The target was the suppressor of fused domain protein from Brevibacillus, possibly a single domain of it.

Target sequence: MQPQYLDAITSVLGPVSKYYGIDGGHWPPKAMVTIEKGNVTYVVTLGVSLVPQPKVEQYTETPERLRRFELAFACETHWLAKNESQLLAYISGQTSLPWSYLTFLAQGHTIPCQEISQVNNLFTSILLAKPENAPAIPFPLVAGDPVNVLWMIPITSREQQFAESNGSEQLFSKSKGGRANEWIFNGEPKFLAD

Starting minibinder sequence: MTKEDVEEIVREILREALSDIYDEDEIEDLLENDLYIYVEKWPDGNYQAEAIAQLTEEINAFLLVYIEKDDDGEIEDIEVNFQITKTRI

Structure prediction before any mutation:
Amino acid sequence: MQPQYLDAITSVLGPVSKYYGIDGGHWPPKAMVTIEKGNVTYVVTLGVSLVPQPKVEQYTETPERLRRFELAFACETHWLAKNESQLLAYISGQTSLPWSYLTFLAQGHTIPCQEISQVNNLFTSILLAKPENAPAIPFPLVAGDPVNVLWMIPITSREQQFAESNGSEQLFSKSKGGRANEWIFNGEPKFLAD
Amino acid sequence: MTKEDVEEIVREILREALSDIYDEDEIEDLLENDLYIYVEKWPDGNYQAEAIAQLTEEINAFLLVYIEKDDDGEIEDIEVNFQITKTRI
């Protein structure tokens, strides 16, 4: 599975810059890679999707469509270079959330992120999203299931509060001018003016 | 091997792992009433199972098992990942 995951990632994003094992030698094998492409660095997990999120079948008639995920993050390279170890440790840690909270991750979920506010204090949380124009990473099926790539988009306190009050679909509708790069962090709020 | 066979392997691993914390009757009650198990058979014939046993409102036992089969269908290896986690539900 790991070579097929890497092939899927590199086929779209280009060659791996750095590779990090994040499984500690235990099942399932998990890793995280960074890829520099132009002035953007991508971070993508692989292997998290080998284990289905718990209890998804209690919430949907089509659990096979939602139960496997990988996390992806993209930013202008200079942001990552300033704070690489801190942000990578955060991303790696979030791979365990469904099993820690006995729930599942999907588009629209928000997660607190102190690590991003130390980089830029406007941002306090991460929104999980499947942006229409984000790179489509062709992960192989896992036991017949598709893998959901959930993009981690930093959002401000105001954006998080808006999503809690109105739903994340309403927040997505605020995307400025239908911009094709809302998945790439550049220090600017993507949905609402600060 | 069936998914039911794999479920029994999971229960036995949990019995052993929890034996330092609970007595036999408490473990059997837990396994009957507070256990989530999900078993997958992969296309190559191997099995994966995950289990979550709710120990308290805030504490769970989490178990992942990966069972590798040889060409004869016998168990070649079992990988086990067990941990006690503190979660809020």

All structures and outcomes described here were predicted by computation, and none was confirmed by experiment.

The first design introduced A53→L + L64→I into the binder. A53, on strand 2, had no lasting contact with the target, while L64, on strand 3, lay against target W27 and V51. The pair was superior by the score and was carried forward. L53 made no steady contact either, I64 retained only V51, and binder N81 gained packing against target H26. Better packing within the binder or at the interface may have been responsible, but neither substitution was tested alone.

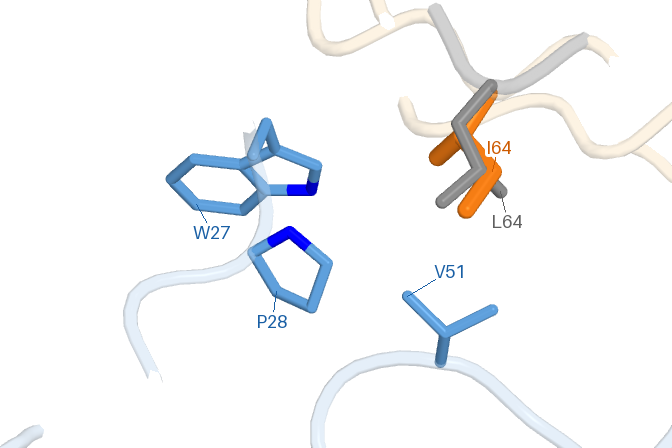
L64→I beside target W27, P28 and V51, with the old side chain in gray, the new one in orange and target residues in blue. These views use one predicted model apiece and draw its polar contacts as dashes; the text follows the consensus of the predictions, so the two can differ.

T85→P altered a residue of binder strand 4 that had no regular partner on the target. The calculation strongly disfavored it relative to the best design so far, and the binder could not be placed reliably. Proline lacks an amide hydrogen and restricts the backbone, so it probably disturbed the strand.

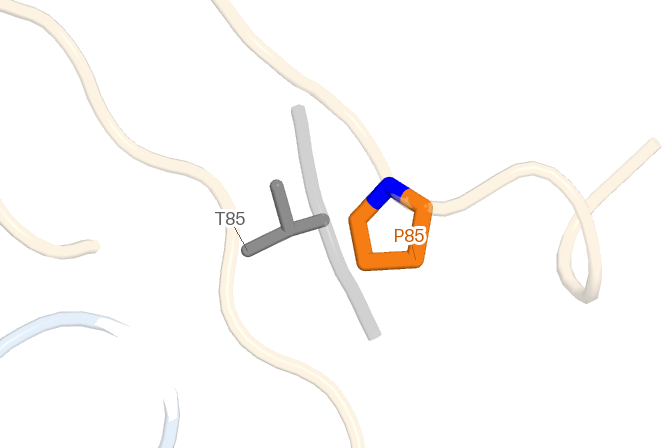
T85→P, with no target residue close enough to be drawn.

In the loop after that strand, T87→L replaced a threonine that rested on target Y101. This design was inferior by the score. Leucine only grazed target S100 and Y101, and binder E79 lost its contact with target W27. The longer side chain may have fitted poorly where the compact, β-branched threonine had sat.

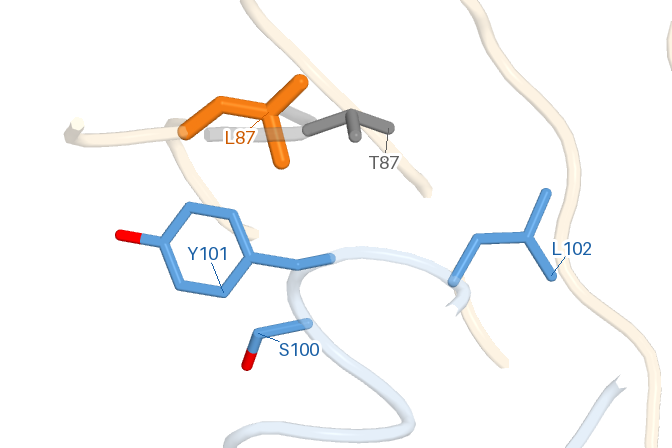
T87→L with target S100, Y101 and L102.

Y66→F removed the hydroxyl from a strand 3 ring that lay against target W27. The score was essentially unchanged, and tyrosine was retained. Phenylalanine made the same contact, suggesting that the ring mattered more than its hydroxyl.

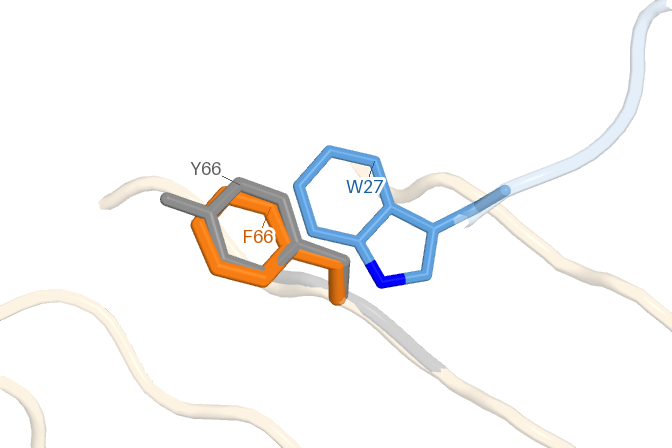
Y66→F next to target W27.

W42→I + Q48→W changed two neighboring strands. On strand 1, W42 had touched target L50; on strand 2, Q48 had formed hydrogen bonds to target W27 and the backbone of L50. The combination was predicted to be severely damaging. No dependable binding geometry emerged. Removing one indole may have left a gap, or adding the other may have caused crowding, but the two effects could not be separated.

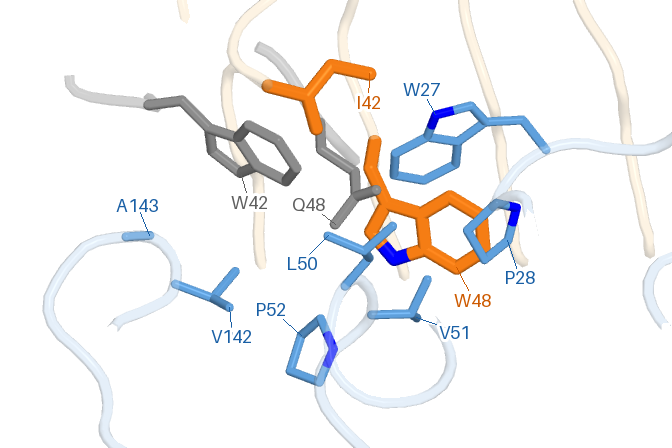
W42→I + Q48→W among target W27, P28, L50, V51, P52, V142 and A143.

Near the binder's C terminus, R88→Y replaced a loop arginine that leaned on target Y101 and shared a backbone-to-backbone hydrogen bond with target S100. The calculation favored the substitution, and it joined the best design so far. Tyrosine preserved both interactions and added packing against S100, although binder I52 lost contact with target P54. A flat, rigid ring plausibly covered this helical patch better than a flexible, charged chain.

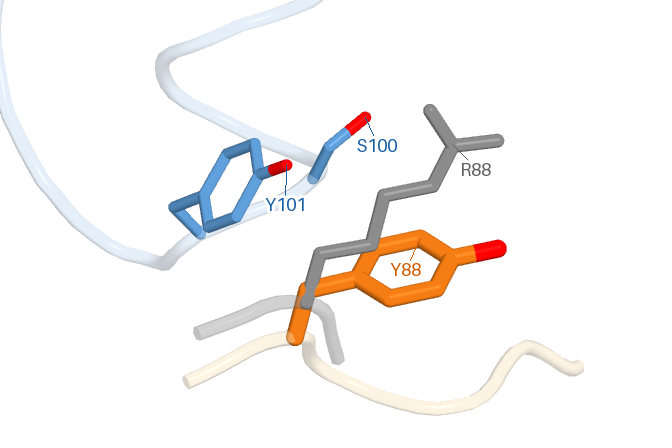
R88→Y alongside target S100 and Y101.

T87→E placed a carboxylate at the adjacent position, where threonine now contacted both Y101 and L102 of the target. By the score, the design was markedly inferior. Glutamate kept only L102, binder Y88 lost its backbone bond to target S100, and binder F62 lost its contact with L102. New contacts from binder Y36 and I52 to target P54 did not compensate. Like leucine, glutamate may have been too long, with the added cost of a charge beside nonpolar groups.

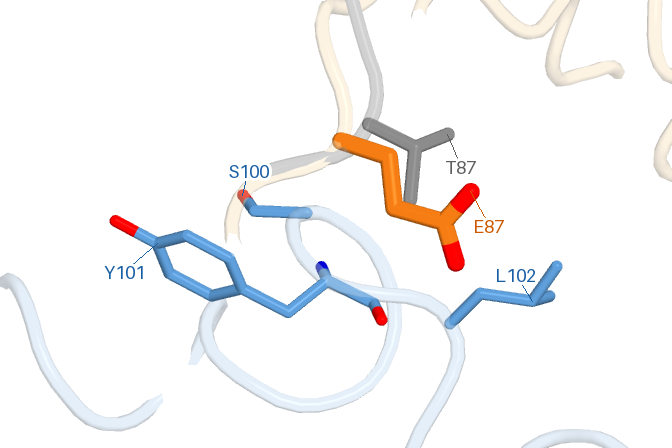
T87→E with target S100, Y101 and L102.

On strand 1, Y36→H exchanged a tyrosine that lay along target K55 and E57 and formed a hydrogen bond to E57. It was heavily disfavored by the calculation, which left the binder's placement uncertain. The smaller imidazole probably could not supply both the packing surface and the reach of the phenol.

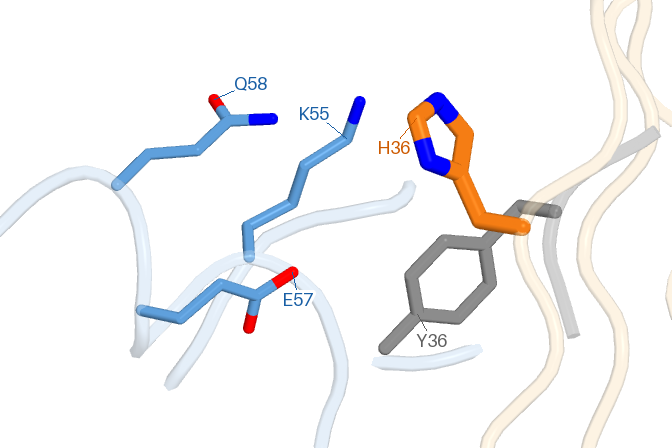
Y36→H near target K55, E57 and Q58.

W42→Y + Y88→S reduced two aromatic side chains in size. W42 had contacted target L50, and Y88 had covered target S100 and Y101 while bonding to the S100 backbone. The result was far inferior by the score, with no trustworthy model of the complex. Lost packing surface was a likely cause, though either substitution could have been responsible.

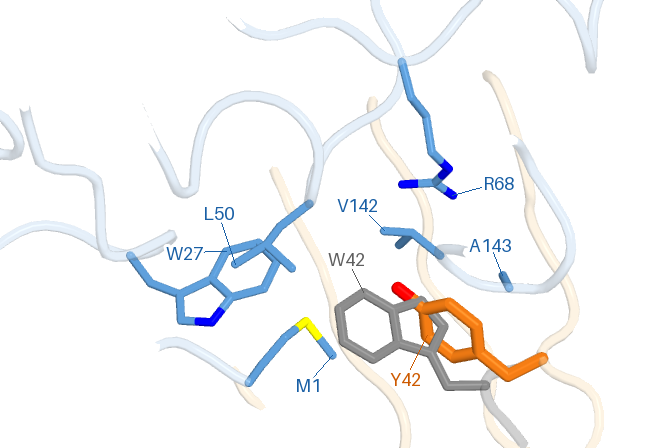
W42→Y amid target M1, W27, L50, R68, V142 and A143.

Y36→V + E50→D replaced the tyrosine that engaged target K55 and E57 and shortened a strand 2 glutamate that accepted a hydrogen bond from target W99. Severe damage was predicted, and the binder found no well-defined position. Valine had neither ring nor hydroxyl, and aspartate may have fallen short of W99. Since histidine alone at position 36 had also been very costly, this design said little about E50 itself.

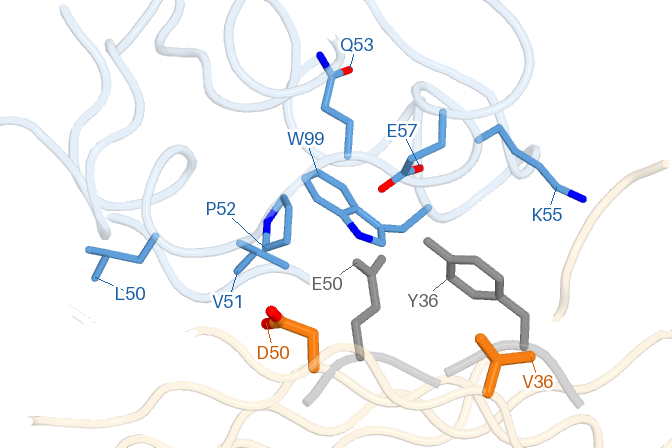
Y36→V + E50→D with target L50, V51, P52, Q53, K55, E57 and W99.

Q48→L put a nonpolar side chain in place of the glutamine that formed hydrogen bonds to target W27 and the L50 backbone. The substitution was predicted to be advantageous and was kept. Leucine settled against target W27 and P52, and binder W42 gained contact with target V142, while binder E40 ceased to touch P52. Hydrogen bonds must repay the cost of removing water from polar groups, so in these largely nonpolar surroundings a hydrocarbon of similar size may have offered more. The tryptophan tried earlier was much bulkier and had come with the loss of W42.

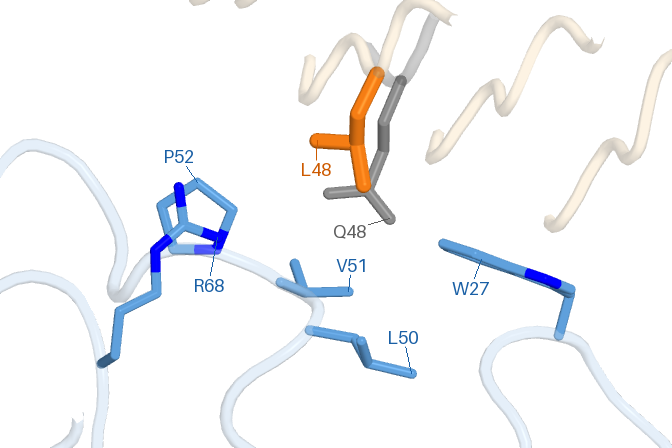
Q48→L among target W27, L50, V51, P52 and R68.

E40→Y removed a strand 1 carboxylate that formed a salt bridge with target R68 but also sat near the like charge of target D145. The calculation strongly disfavored it and gave no reliable arrangement of the two proteins. The salt bridge presumably outweighed any repulsion, although the bulk of tyrosine could also have interfered.

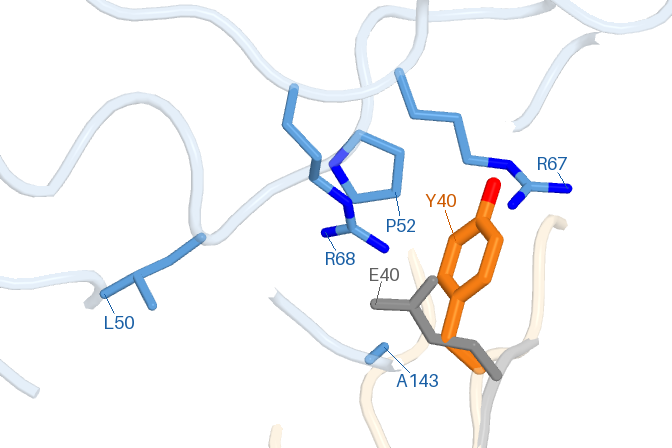
E40→Y, laid onto the earlier design's pose, with target L50, P52, R67, R68 and A143.

In binder helix 2, D25→E lengthened an acidic residue that made no persistent contact with the target. It was predicted to be tolerated, without advantage, and was not adopted. Glutamate likewise found no partner, consistent with a conservative change outside the interface.

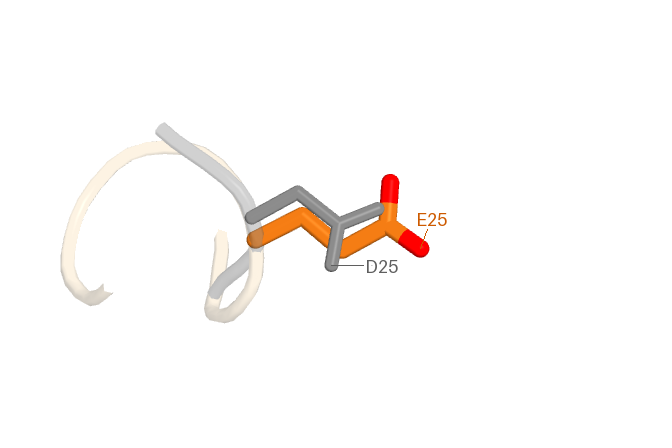
D25→E, with no target residue near enough to be shown.

A17→E added a charge to binder helix 1, at another position without a steady target contact. The design was level with the best design so far by the score, so alanine stayed. The glutamate did not engage the target, and the helix apparently accommodated it.

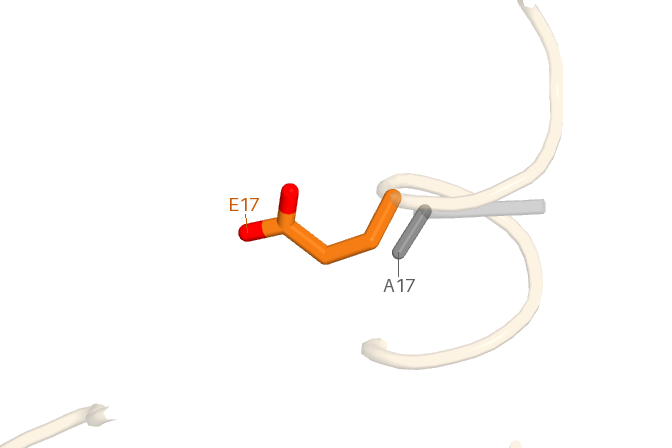
A17→E, with no target residue within drawing range.

F62→Y added a hydroxyl to a strand 3 ring that nestled against target W99 and L102. This substitution was disfavored by the calculation. Tyrosine still touched W99 and even formed a hydrogen bond to it, but the L102 contact disappeared. The new bond seemingly did not make up for the lost nonpolar packing.

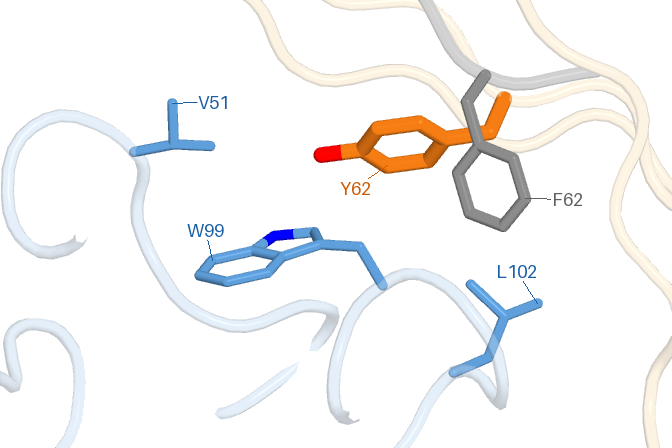
F62→Y beside target V51, W99 and L102.

K86→R exchanged one basic residue for another on strand 4, where lysine had no stable target contact. The calculation showed no real preference, and lysine was retained. Arginine merely brushed target S100, probably too lightly to matter.

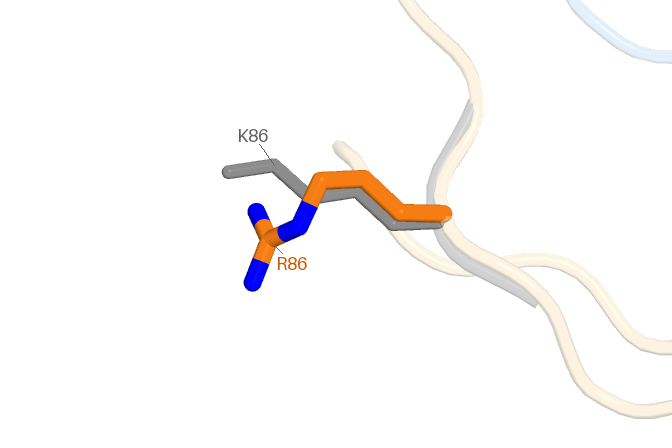
K86→R, with no target residue close enough to appear.

Y36→N substituted a short amide for the tyrosine, which at this stage lay against target K55 and E57 and formed hydrogen bonds to E57 and the K55 backbone. The design was greatly inferior by the score. Asparagine held no steady contact, and packing was also lost between binder Y38 and target R67, binder W42 and target A143, and binder L48 and target P52. Binder N60 gained a contact with target L102. Together with the histidine and valine designs, these scattered losses suggested that the long phenolic side chain helped to seat the whole sheet.

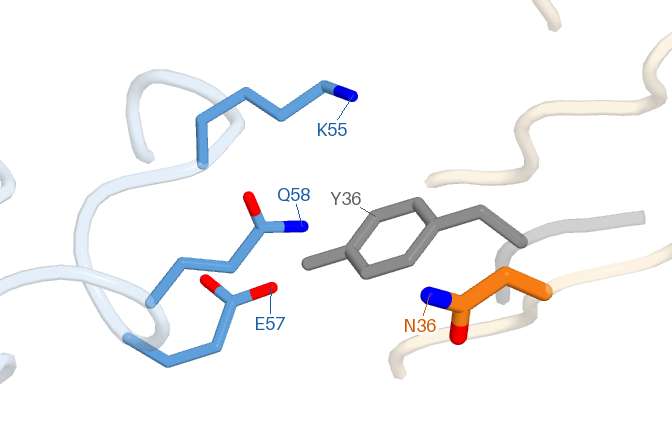
Y36→N near target K55, E57 and Q58.

The best design overall carried A53→L + L64→I + R88→Y + Q48→L. It was far superior to the starting design by the score, and its interface was predicted with confidence.

Final sequence: MTKEDVEEIVREILREALSDIYDEDEIEDLLENDLYIYVEKWPDGNYLAEAILQLTEEINAFLIVYIEKDDDGEIEDIEVNFQITKTYI

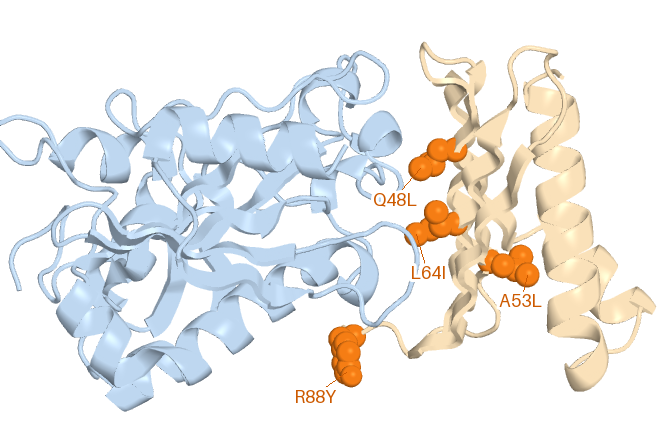
The whole final complex, with the target in pale blue, the binder in pale orange and the side chains that differ from the start as orange spheres.

For this target, the predictions favored a sheet presenting nonpolar side chains supported by a few polar anchors. Binder L48, I64 and Y66 gathered around target W27, with leucine preferred to glutamine at 48 and either tyrosine or phenylalanine accepted at 66. Binder W42 covered target L50, V142 and A143, though it was replaced only in paired substitutions. At binder position 62, phenylalanine suited target W99 and L102 better than tyrosine did.

The anchors best supported by the calculations were tyrosine at 36, reaching target K55 and E57, and glutamate at 40, paired with target R68. Hydrogen bonds from binder Y38, E50 and N81 to target R67, W99 and the W27 backbone, respectively, were present but never tested individually. In the terminal loop, the predictions favored a compact threonine at 87 and an aromatic ring at 88, against the target's stretch from S100 to L102. They argued against smaller residues at 36, trading the carboxylate at 40 for a ring, longer side chains at 87 and proline at 85 in strand 4.